The surface this binder covers on a type II toxin-antitoxin system MqsR family toxin runs from a pair of strands, across a loop, to a helical patch rich in nonpolar side chains. The binder is a 72-residue minibinder with three helices.

Target sequence: MVSEEEVVQFLKEVKKLIGEGKWDFIPRKKNLKGLAELGLTIPLAKREILSLALKHYDRGPLEDKDRPGQIWEFIKNIEMQEAYIKLKINQQGCVCISFHPSNGPKTLPFAQDKEE

Starting binder: QSEEEVLRRLLREALREQLDNLFGPSITLSRSAFELAVERVAEAYNEDDDEPGAEERSRELVRSVAEEALAQ

A model of the two together, with the target as the first chain:
């Protein structure tokens, strides 16, 4: 079970790397179609990643069986649509592997049901 | 504005971002060299599957394609 502190530290590192220009958006068809459906440009997608918070955390770290690095998954509402965002940090920076409408099961262990 | 035109525009945006991150905003590719780079990146990511490992090498792919284009 991942702790809240671990999620916060991951997001802090993601935001640091993006601020240093060390990030990639993977331009596979599913990602491009996902952004088109969400009505986003690449710069706007970057802004959405920069605004990720603990409450958006869904799952991870997950092992990437055939590759180094661990996968972190987030779900965030963007303009009345749920977006699924999959991130990885490697030696070269932050990689956005997935960014498209969410279609699967959700965990969201730190969503606002904690308080109030 | 067809879906294909939107997807191609997004691909160009992603490639420009990666080039700026790797080489800085002062890098200059000719229009034809940039369009060749776009085609090669599109070929590398033409599959719809979520195979995660290939994505980690995006900077190496973009660097390799840009260096090839600049060499000629």
């Amino acid at each position: 079970m991942v702790s809240e502190e671990e999620v916060v530290q991951f997001l802090k590192e993601v935001k640091k790397l993006i601020g240093e220009g060390k990030w990639d958006f993977i331009p596979r068809k599913k990602n491009l179609k996902g952004l088109a459906e969400l009505g986003l440009t690449i710069p706007l997608a970057k802004r959405e990643i920069l605004s990720l918070a603990l409450k958006h955390y869904d799952r991870g770290p997950l092992e990437d069986k055939d590759r180094p690095g661990q996968i972190w998954e987030f779900i965030k509402n963007i303009e009345m649509q749920e977006a699924y965002i999959k991130l990885k940090i490697n030696q070269q920076g932050c990689v956005c592997i997935s960014f498209h409408p969410s279609n699967g099961p959700k965990t969201l262990p730190f969503a606002q049901d904690k308080e109030e | 504005q067809s879906e294909e035109e939107v997807l191609r525009r997004l691909l160009r945006e992603a490639l420009r971002e990666q080039l700026d991150n790797l080489f800085g905003p002062s890098i200059t590719l000719s229009r034809s060299a940039f369009e060749l780079a776009v085609e090669r990146v599109a070929e590398a990511y033409n599959e719809d599957d979520d195979e995660p490992g290939a994505e980690e090498r995006s900077r190496e792919l973009v660097r390799s394609v840009a260096e090839e284009a600049l060499a000629q």

Each step mutates the template, meaning the best binder so far, and is judged against it. All structures and binding effects here are computed estimates that only experiments could confirm.

## Step 1: L10T

Q: Would one expect L10T to bind the target less well than the template?

A: Yes, much weaker binding is predicted. Leu10, on the binder's first helix, nestles among the target's Leu32, Leu35, Ala36 and Thr41. With threonine, the binder has no reliable placement. The shorter, more polar side chain probably cannot fill this greasy hollow.

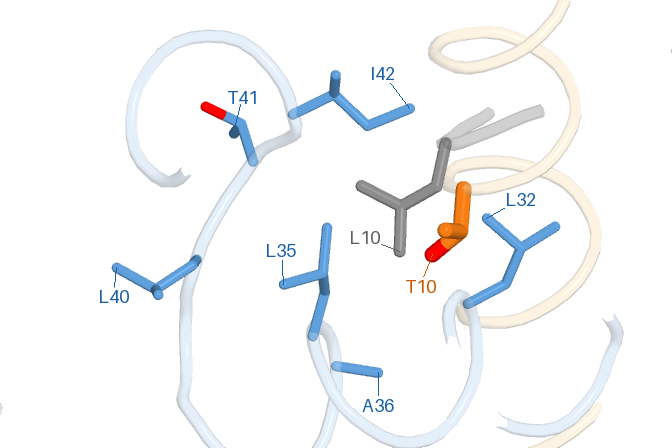
L10T near target Leu32, Leu35, Ala36 and Thr41, with the old side chain gray, the new one orange and target residues blue. The close-ups each come from a single predicted structure, whose polar contacts are dashed; some don't hold up in repeat predictions, and the text doesn't count them.

## Step 2: E47G

Q: Does E47G compromise binding?

A: No, it is a large predicted improvement and becomes the template. Neither residue at this binder loop position keeps contact with the target. Elsewhere, binder Glu51 gains contacts with target Arg28 and Ser98, while binder Arg59 loses its salt bridge to target Asp24. Glycine's flexibility may let the loop settle differently.

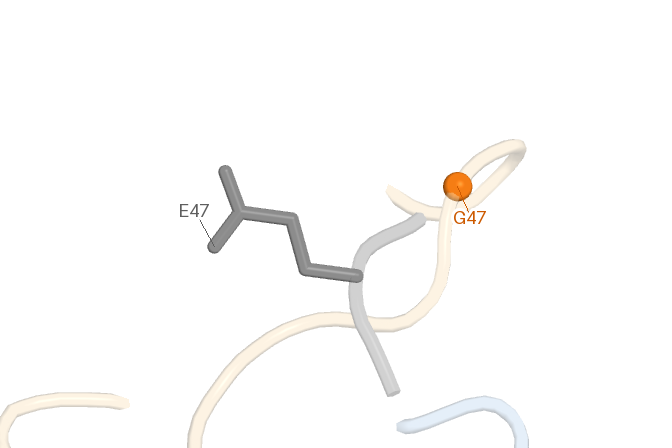
E47G, with no target residue close enough to draw.

## Step 3: V62I

Q: Will the target be bound less tightly after V62I?

A: Yes, less tightly, by prediction. Both side chains at this third-helix position stay off the target. Yet binder Ala14 loses touch with target Phe25, and binder Asn21 trades the target's Lys22 and Asp24 for Gly21 and Trp23. The extra bulk may nudge the helices.

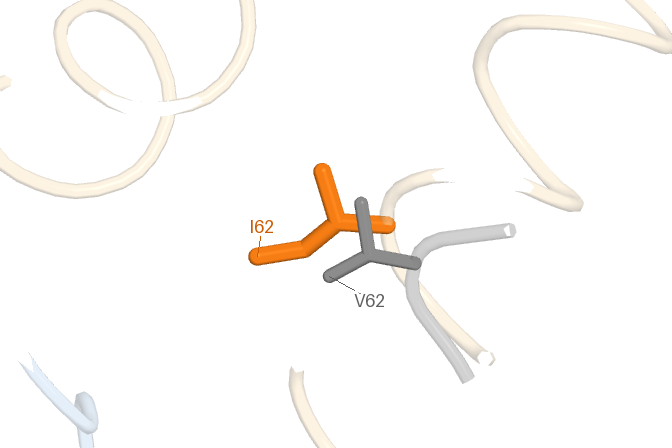
V62I, with no target residue within drawing range.

## Step 4: L11A

Q: How does L11A compare with the template?

A: It probably underperforms by a wide margin. Binder Leu11, in the first helix, lies against target Pro27 and Leu32, and the alanine variant yields no trustworthy complex. A lone methyl group likely falls short of both partners.

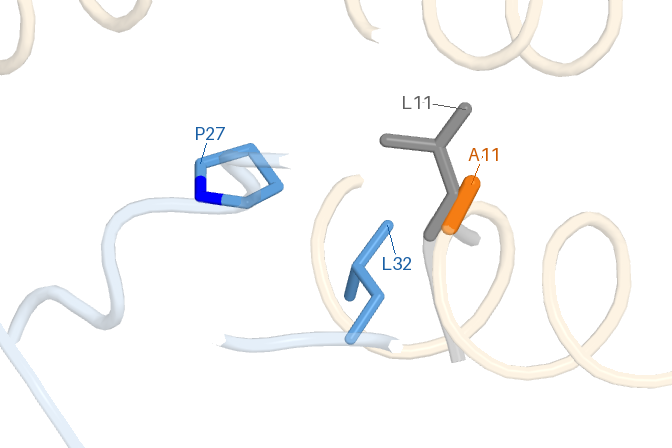
L11A beside target Pro27 and Leu32.

## Step 5: L7A/E13I

Q: Should we anticipate weaker binding from L7A/E13I?

A: Yes, far weaker binding is anticipated. On the binder's first helix, Leu7 rests on target Leu32 and Lys33, while Glu13 touches target Ile42 and hydrogen-bonds to its backbone. The double mutant cannot be placed with confidence. Alanine removes nonpolar surface and isoleucine cannot make that bond, so either could be responsible.

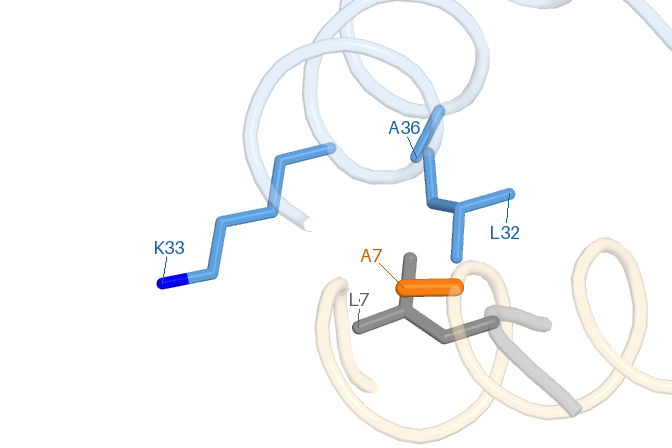
L7A near target Leu32, Lys33 and Ala36.

## Step 6: N21Q/A54E

Q: Does N21Q/A54E harm binding?

A: Yes, the predicted harm is large. Binder Asn21, late in the first helix, touches target Lys22 and hydrogen-bonds to Asp24 and the Gln92 backbone. The longer glutamine bonds only to the target's Trp23 backbone. On the third helix, glutamate gives up Ala54's contact with target Arg28. Binder Glu17 also loses its bond to Trp23. The two mutations' effects cannot be separated.

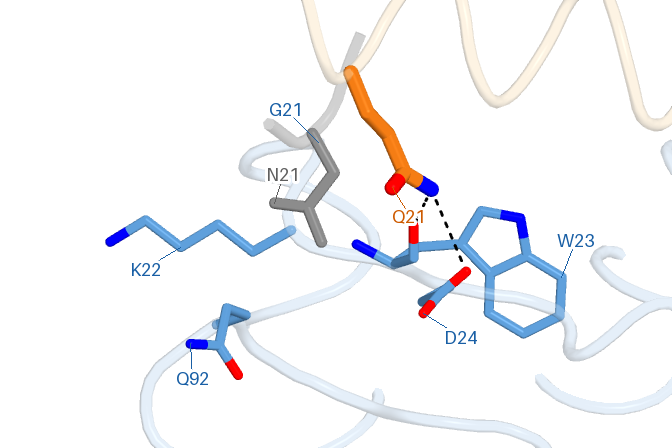
N21Q among target Lys22, Trp23, Asp24 and Gln92.

## Step 7: E13W

Q: Will E13W loosen the hold on the target?

A: Yes, a much looser hold is predicted. Tryptophan replaces the binder glutamate that bonds to the backbone of target Ile42, and no dependable binding mode emerges. The bulky ring probably fits poorly and cannot reproduce that bond.

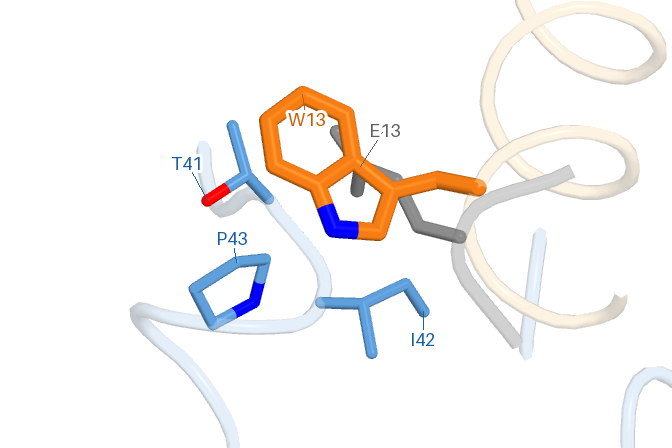
E13W beside target Thr41, Ile42 and Pro43.

## Step 8: E17F/N21K

Q: How does E17F/N21K fare against the template?

A: It probably does far worse. Binder Glu17, in the first helix, hydrogen-bonds to target Trp23 and forms a salt bridge with Lys46. Phenylalanine touches Trp23 and Asp24 but can make neither polar link. Lysine at binder position 21 reaches the same two target residues but drops Asn21's bonds to Asp24 and Gln92. Binder positions 10, 11 and 14 also lose contacts, suggesting that the helix shifts.

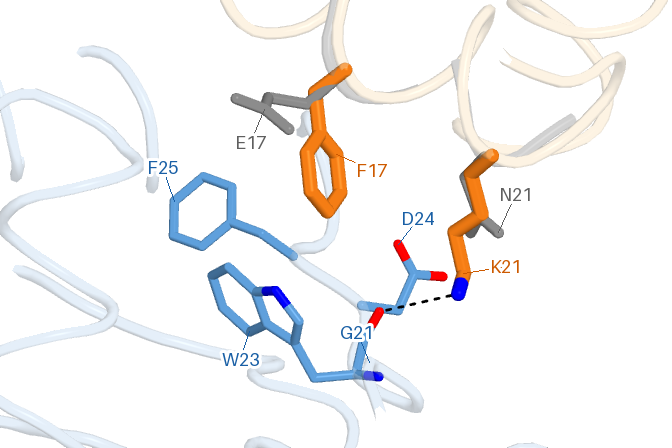
E17F/N21K near target Trp23, Asp24 and Phe25, with the old binder laid onto the new pose.

## Step 9: L10R

Q: Would one expect L10R to bind less well?

A: Yes, far less well in the prediction. Binder Leu10's fit against target Leu32, Leu35 and Ala36 gives way to an uncertain placement. Arginine has length to spare, but burying its charge here is probably costly.

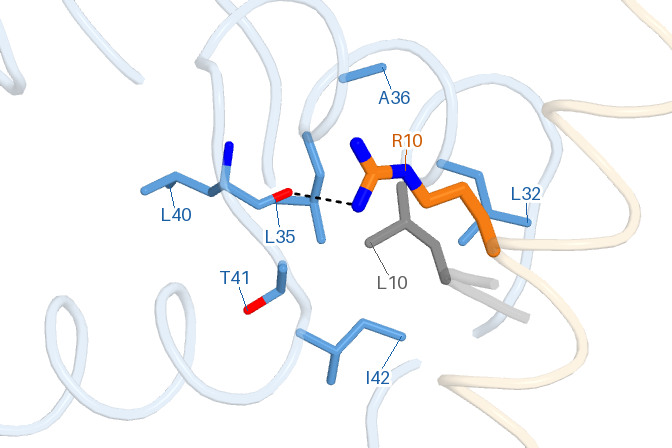
L10R facing target Leu32, Leu35, Ala36 and Thr41.

## Step 10: L10Q

Q: Does L10Q compromise binding?

A: Yes, severely, according to the prediction. Glutamine is uncharged and close to leucine in size, yet again no credible complex forms. Together with threonine and arginine, this suggests that the hollow by target Leu32 needs a nonpolar occupant.

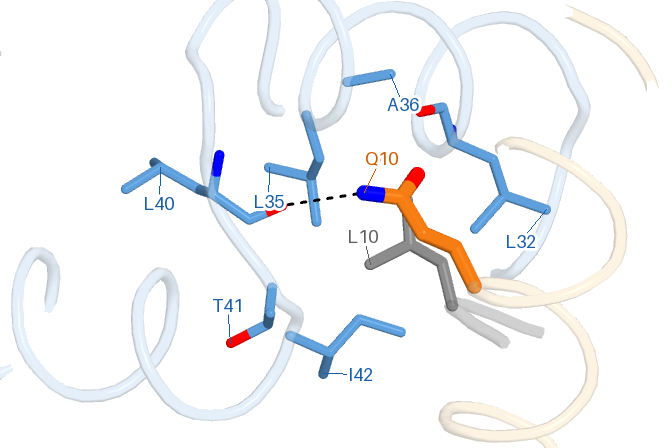
L10Q facing target Leu32, Leu35, Ala36 and Thr41.

## Step 11: L11Q/E56P

Q: Will the target be held less tightly after L11Q/E56P?

A: Yes, binding is predicted to weaken. Binder Gln11 keeps leucine's contact with target Leu32 but loses Pro27. On the third helix, proline exchanges Glu56's salt bridge to target Arg67 for contacts with Ile26 and Val95. Proline also tends to strain helices, and either mutation could account for the decline.

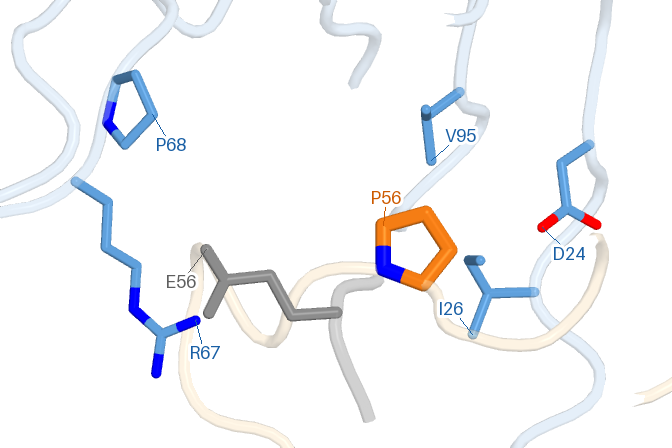
E56P near target Ile26, Arg67 and Val95.

## Step 12: L7Y

Q: How does L7Y measure up to the template?

A: It probably falls far short. Binder Leu7 fits against target Leu32 and Lys33, whereas tyrosine leaves the binder's position unresolved. A rigid ring with a polar tip may suit this spot less well than a compact aliphatic chain.

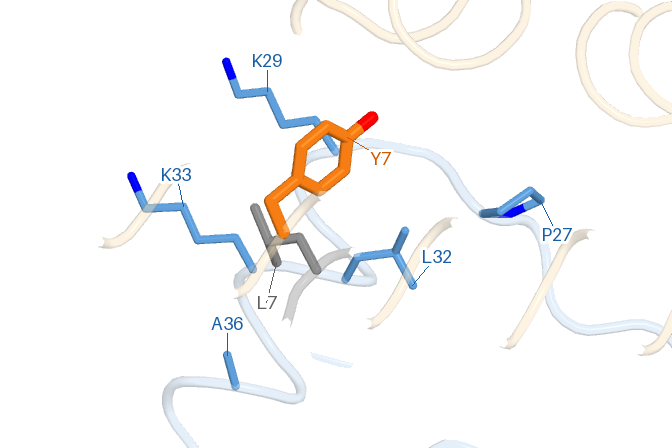
L7Y near target Leu32, Lys33 and Ala36.

## Step 13: E13Q/N46E

Q: Should we anticipate weaker binding from E13Q/N46E?

A: No, better binding is anticipated, and both mutations join the template. Binder Gln13 has nearly glutamate's shape and keeps the contact and backbone bond with target Ile42. In the binder loop, Asn46 only grazes target Lys29, while Glu46 hydrogen-bonds to it through its own backbone. Added negative charge may suit this basic stretch, though neither mutation is tested alone.

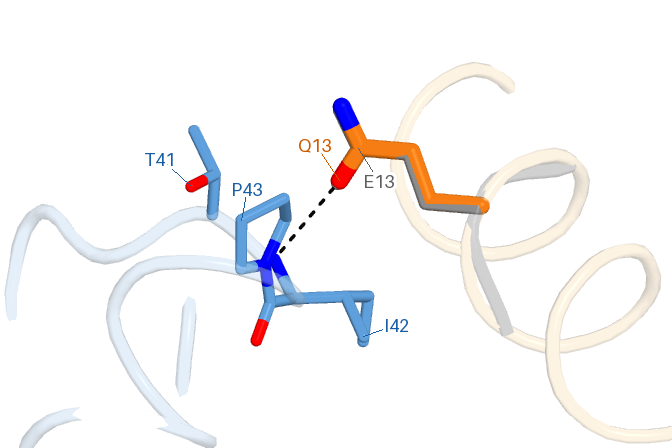
E13Q beside target Thr41, Ile42 and Pro43.

## Step 14: E39R

Q: Does E39R harm binding?

A: Yes, it is predicted to. Neither residue at this second-helix position engages the target. Binder Glu51 loses salt bridges to target Arg28 and Lys86, while binder Asp50 gains one to Arg28. The charge reversal may act indirectly, but the contacts do not settle why.

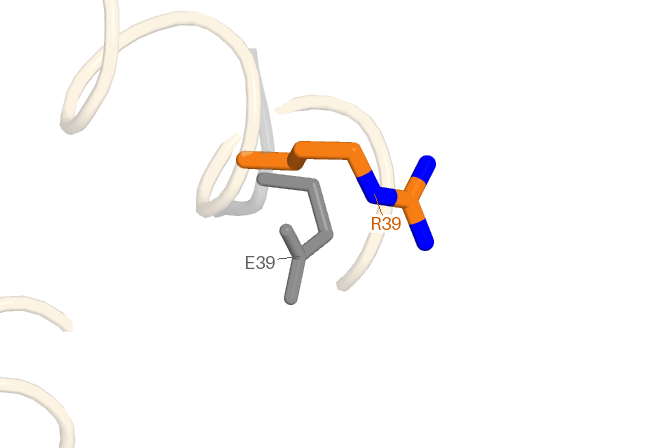
E39R, with no target residue near enough to show.

## Step 15: L61I

Q: Will the target be bound less tightly after L61I?

A: No, more tightly in the prediction, so Ile61 is carried forward. This third-helix position makes no lasting target contact before or after. Binder Gln18 gains a hydrogen bond to target Asp24, and binder Ser58 meets target Pro27, perhaps through a small repacking. Binder Glu51's salt bridges vanish here too, so they appear dispensable.

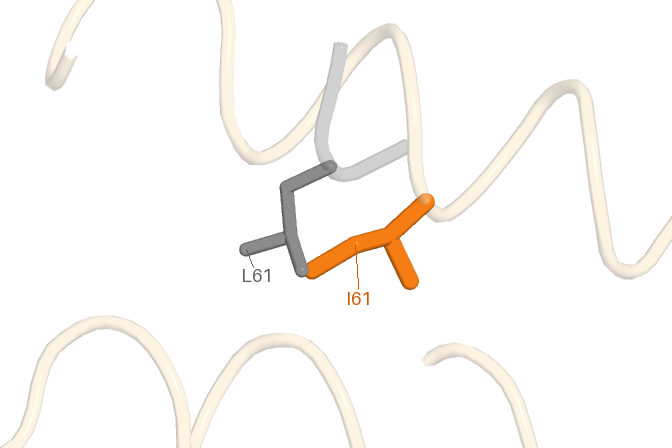
L61I, with no target residue close enough to appear.

## Step 16: E17K/A54S

Q: How does E17K/A54S compare with the template?

A: It probably underperforms. Binder Lys17 still touches target Trp23 and bonds to the backbone there and at Gly21, but the salt bridge to target Lys46 is gone. Binder Asn21 also loses its bond to target Asp24. Position 54 only brushes the target as either alanine or serine, so the charge reversal is the likelier, though unproven, cause.

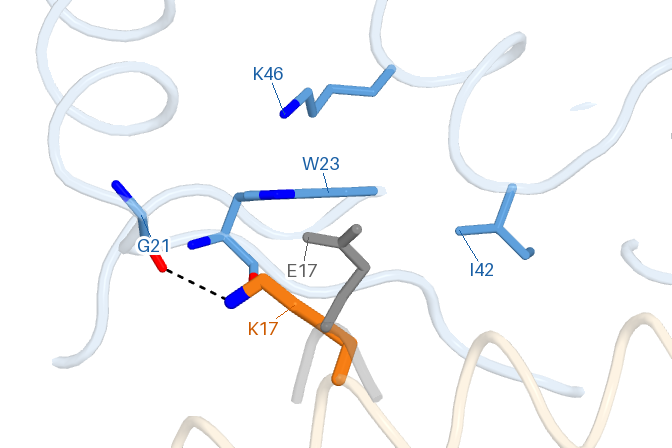
E17K near target Gly21, Trp23 and Lys46.

## Step 17: N21D/E35R

Q: Would one expect N21D/E35R to bind less well?

A: Yes, much weaker binding is expected. Binder Asn21 touches target Lys22 and hydrogen-bonds to Trp23, Asp24 and Gln92, and aspartate keeps none of this. It lacks the amide's hydrogen-bond donor and may be repelled by Asp24. Position 35, on the second helix, stays clear of the target, though an indirect effect remains possible.

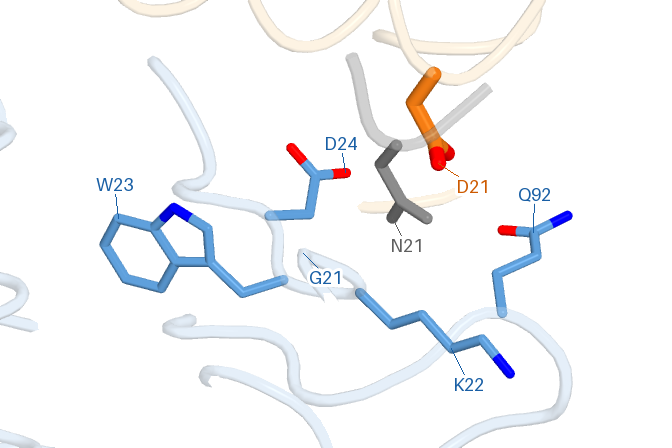
N21D among target Lys22, Trp23, Asp24 and Gln92.

## What this target wants

The best design comes from step 15. It carries E13Q/N46E/E47G/L61I and is predicted to bind far better than the start, with a confidently modelled interface.

Final binder: QSEEEVLRRLLRQALREQLDNLFGPSITLSRSAFELAVERVAEAYEGDDDEPGAEERSREIVRSVAEEALAQ

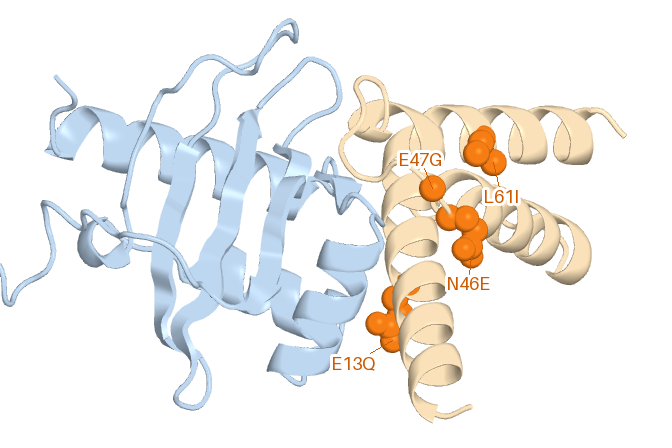
The final complex, with the target pale blue, the binder pale orange and side chains that differ from the start as orange spheres.

The predictions favor a first helix with leucines at 7, 10 and 11 covering the target's patch around Pro27, Leu32 and Ala36. Further along, they favor Gln13 or Glu13 bonding to the backbone of target Ile42, Glu17 linking target Trp23 and Lys46, and Asn21 bonding around target Asp24. The evidence for 17 and 21 comes only from paired mutations.

In the final model, binder Glu46, Glu55 and Glu56 add salt bridges to the target's Lys29, Arg67 and Lys88. Gly47 and Ile61 are favored without touching the target, so positions off the interface deserve attention too.

The predictions argue against polar residues at binder position 10, shrinking Leu11, large rings at 7 or 13, and giving up the acid at 17 or the short amide at 21.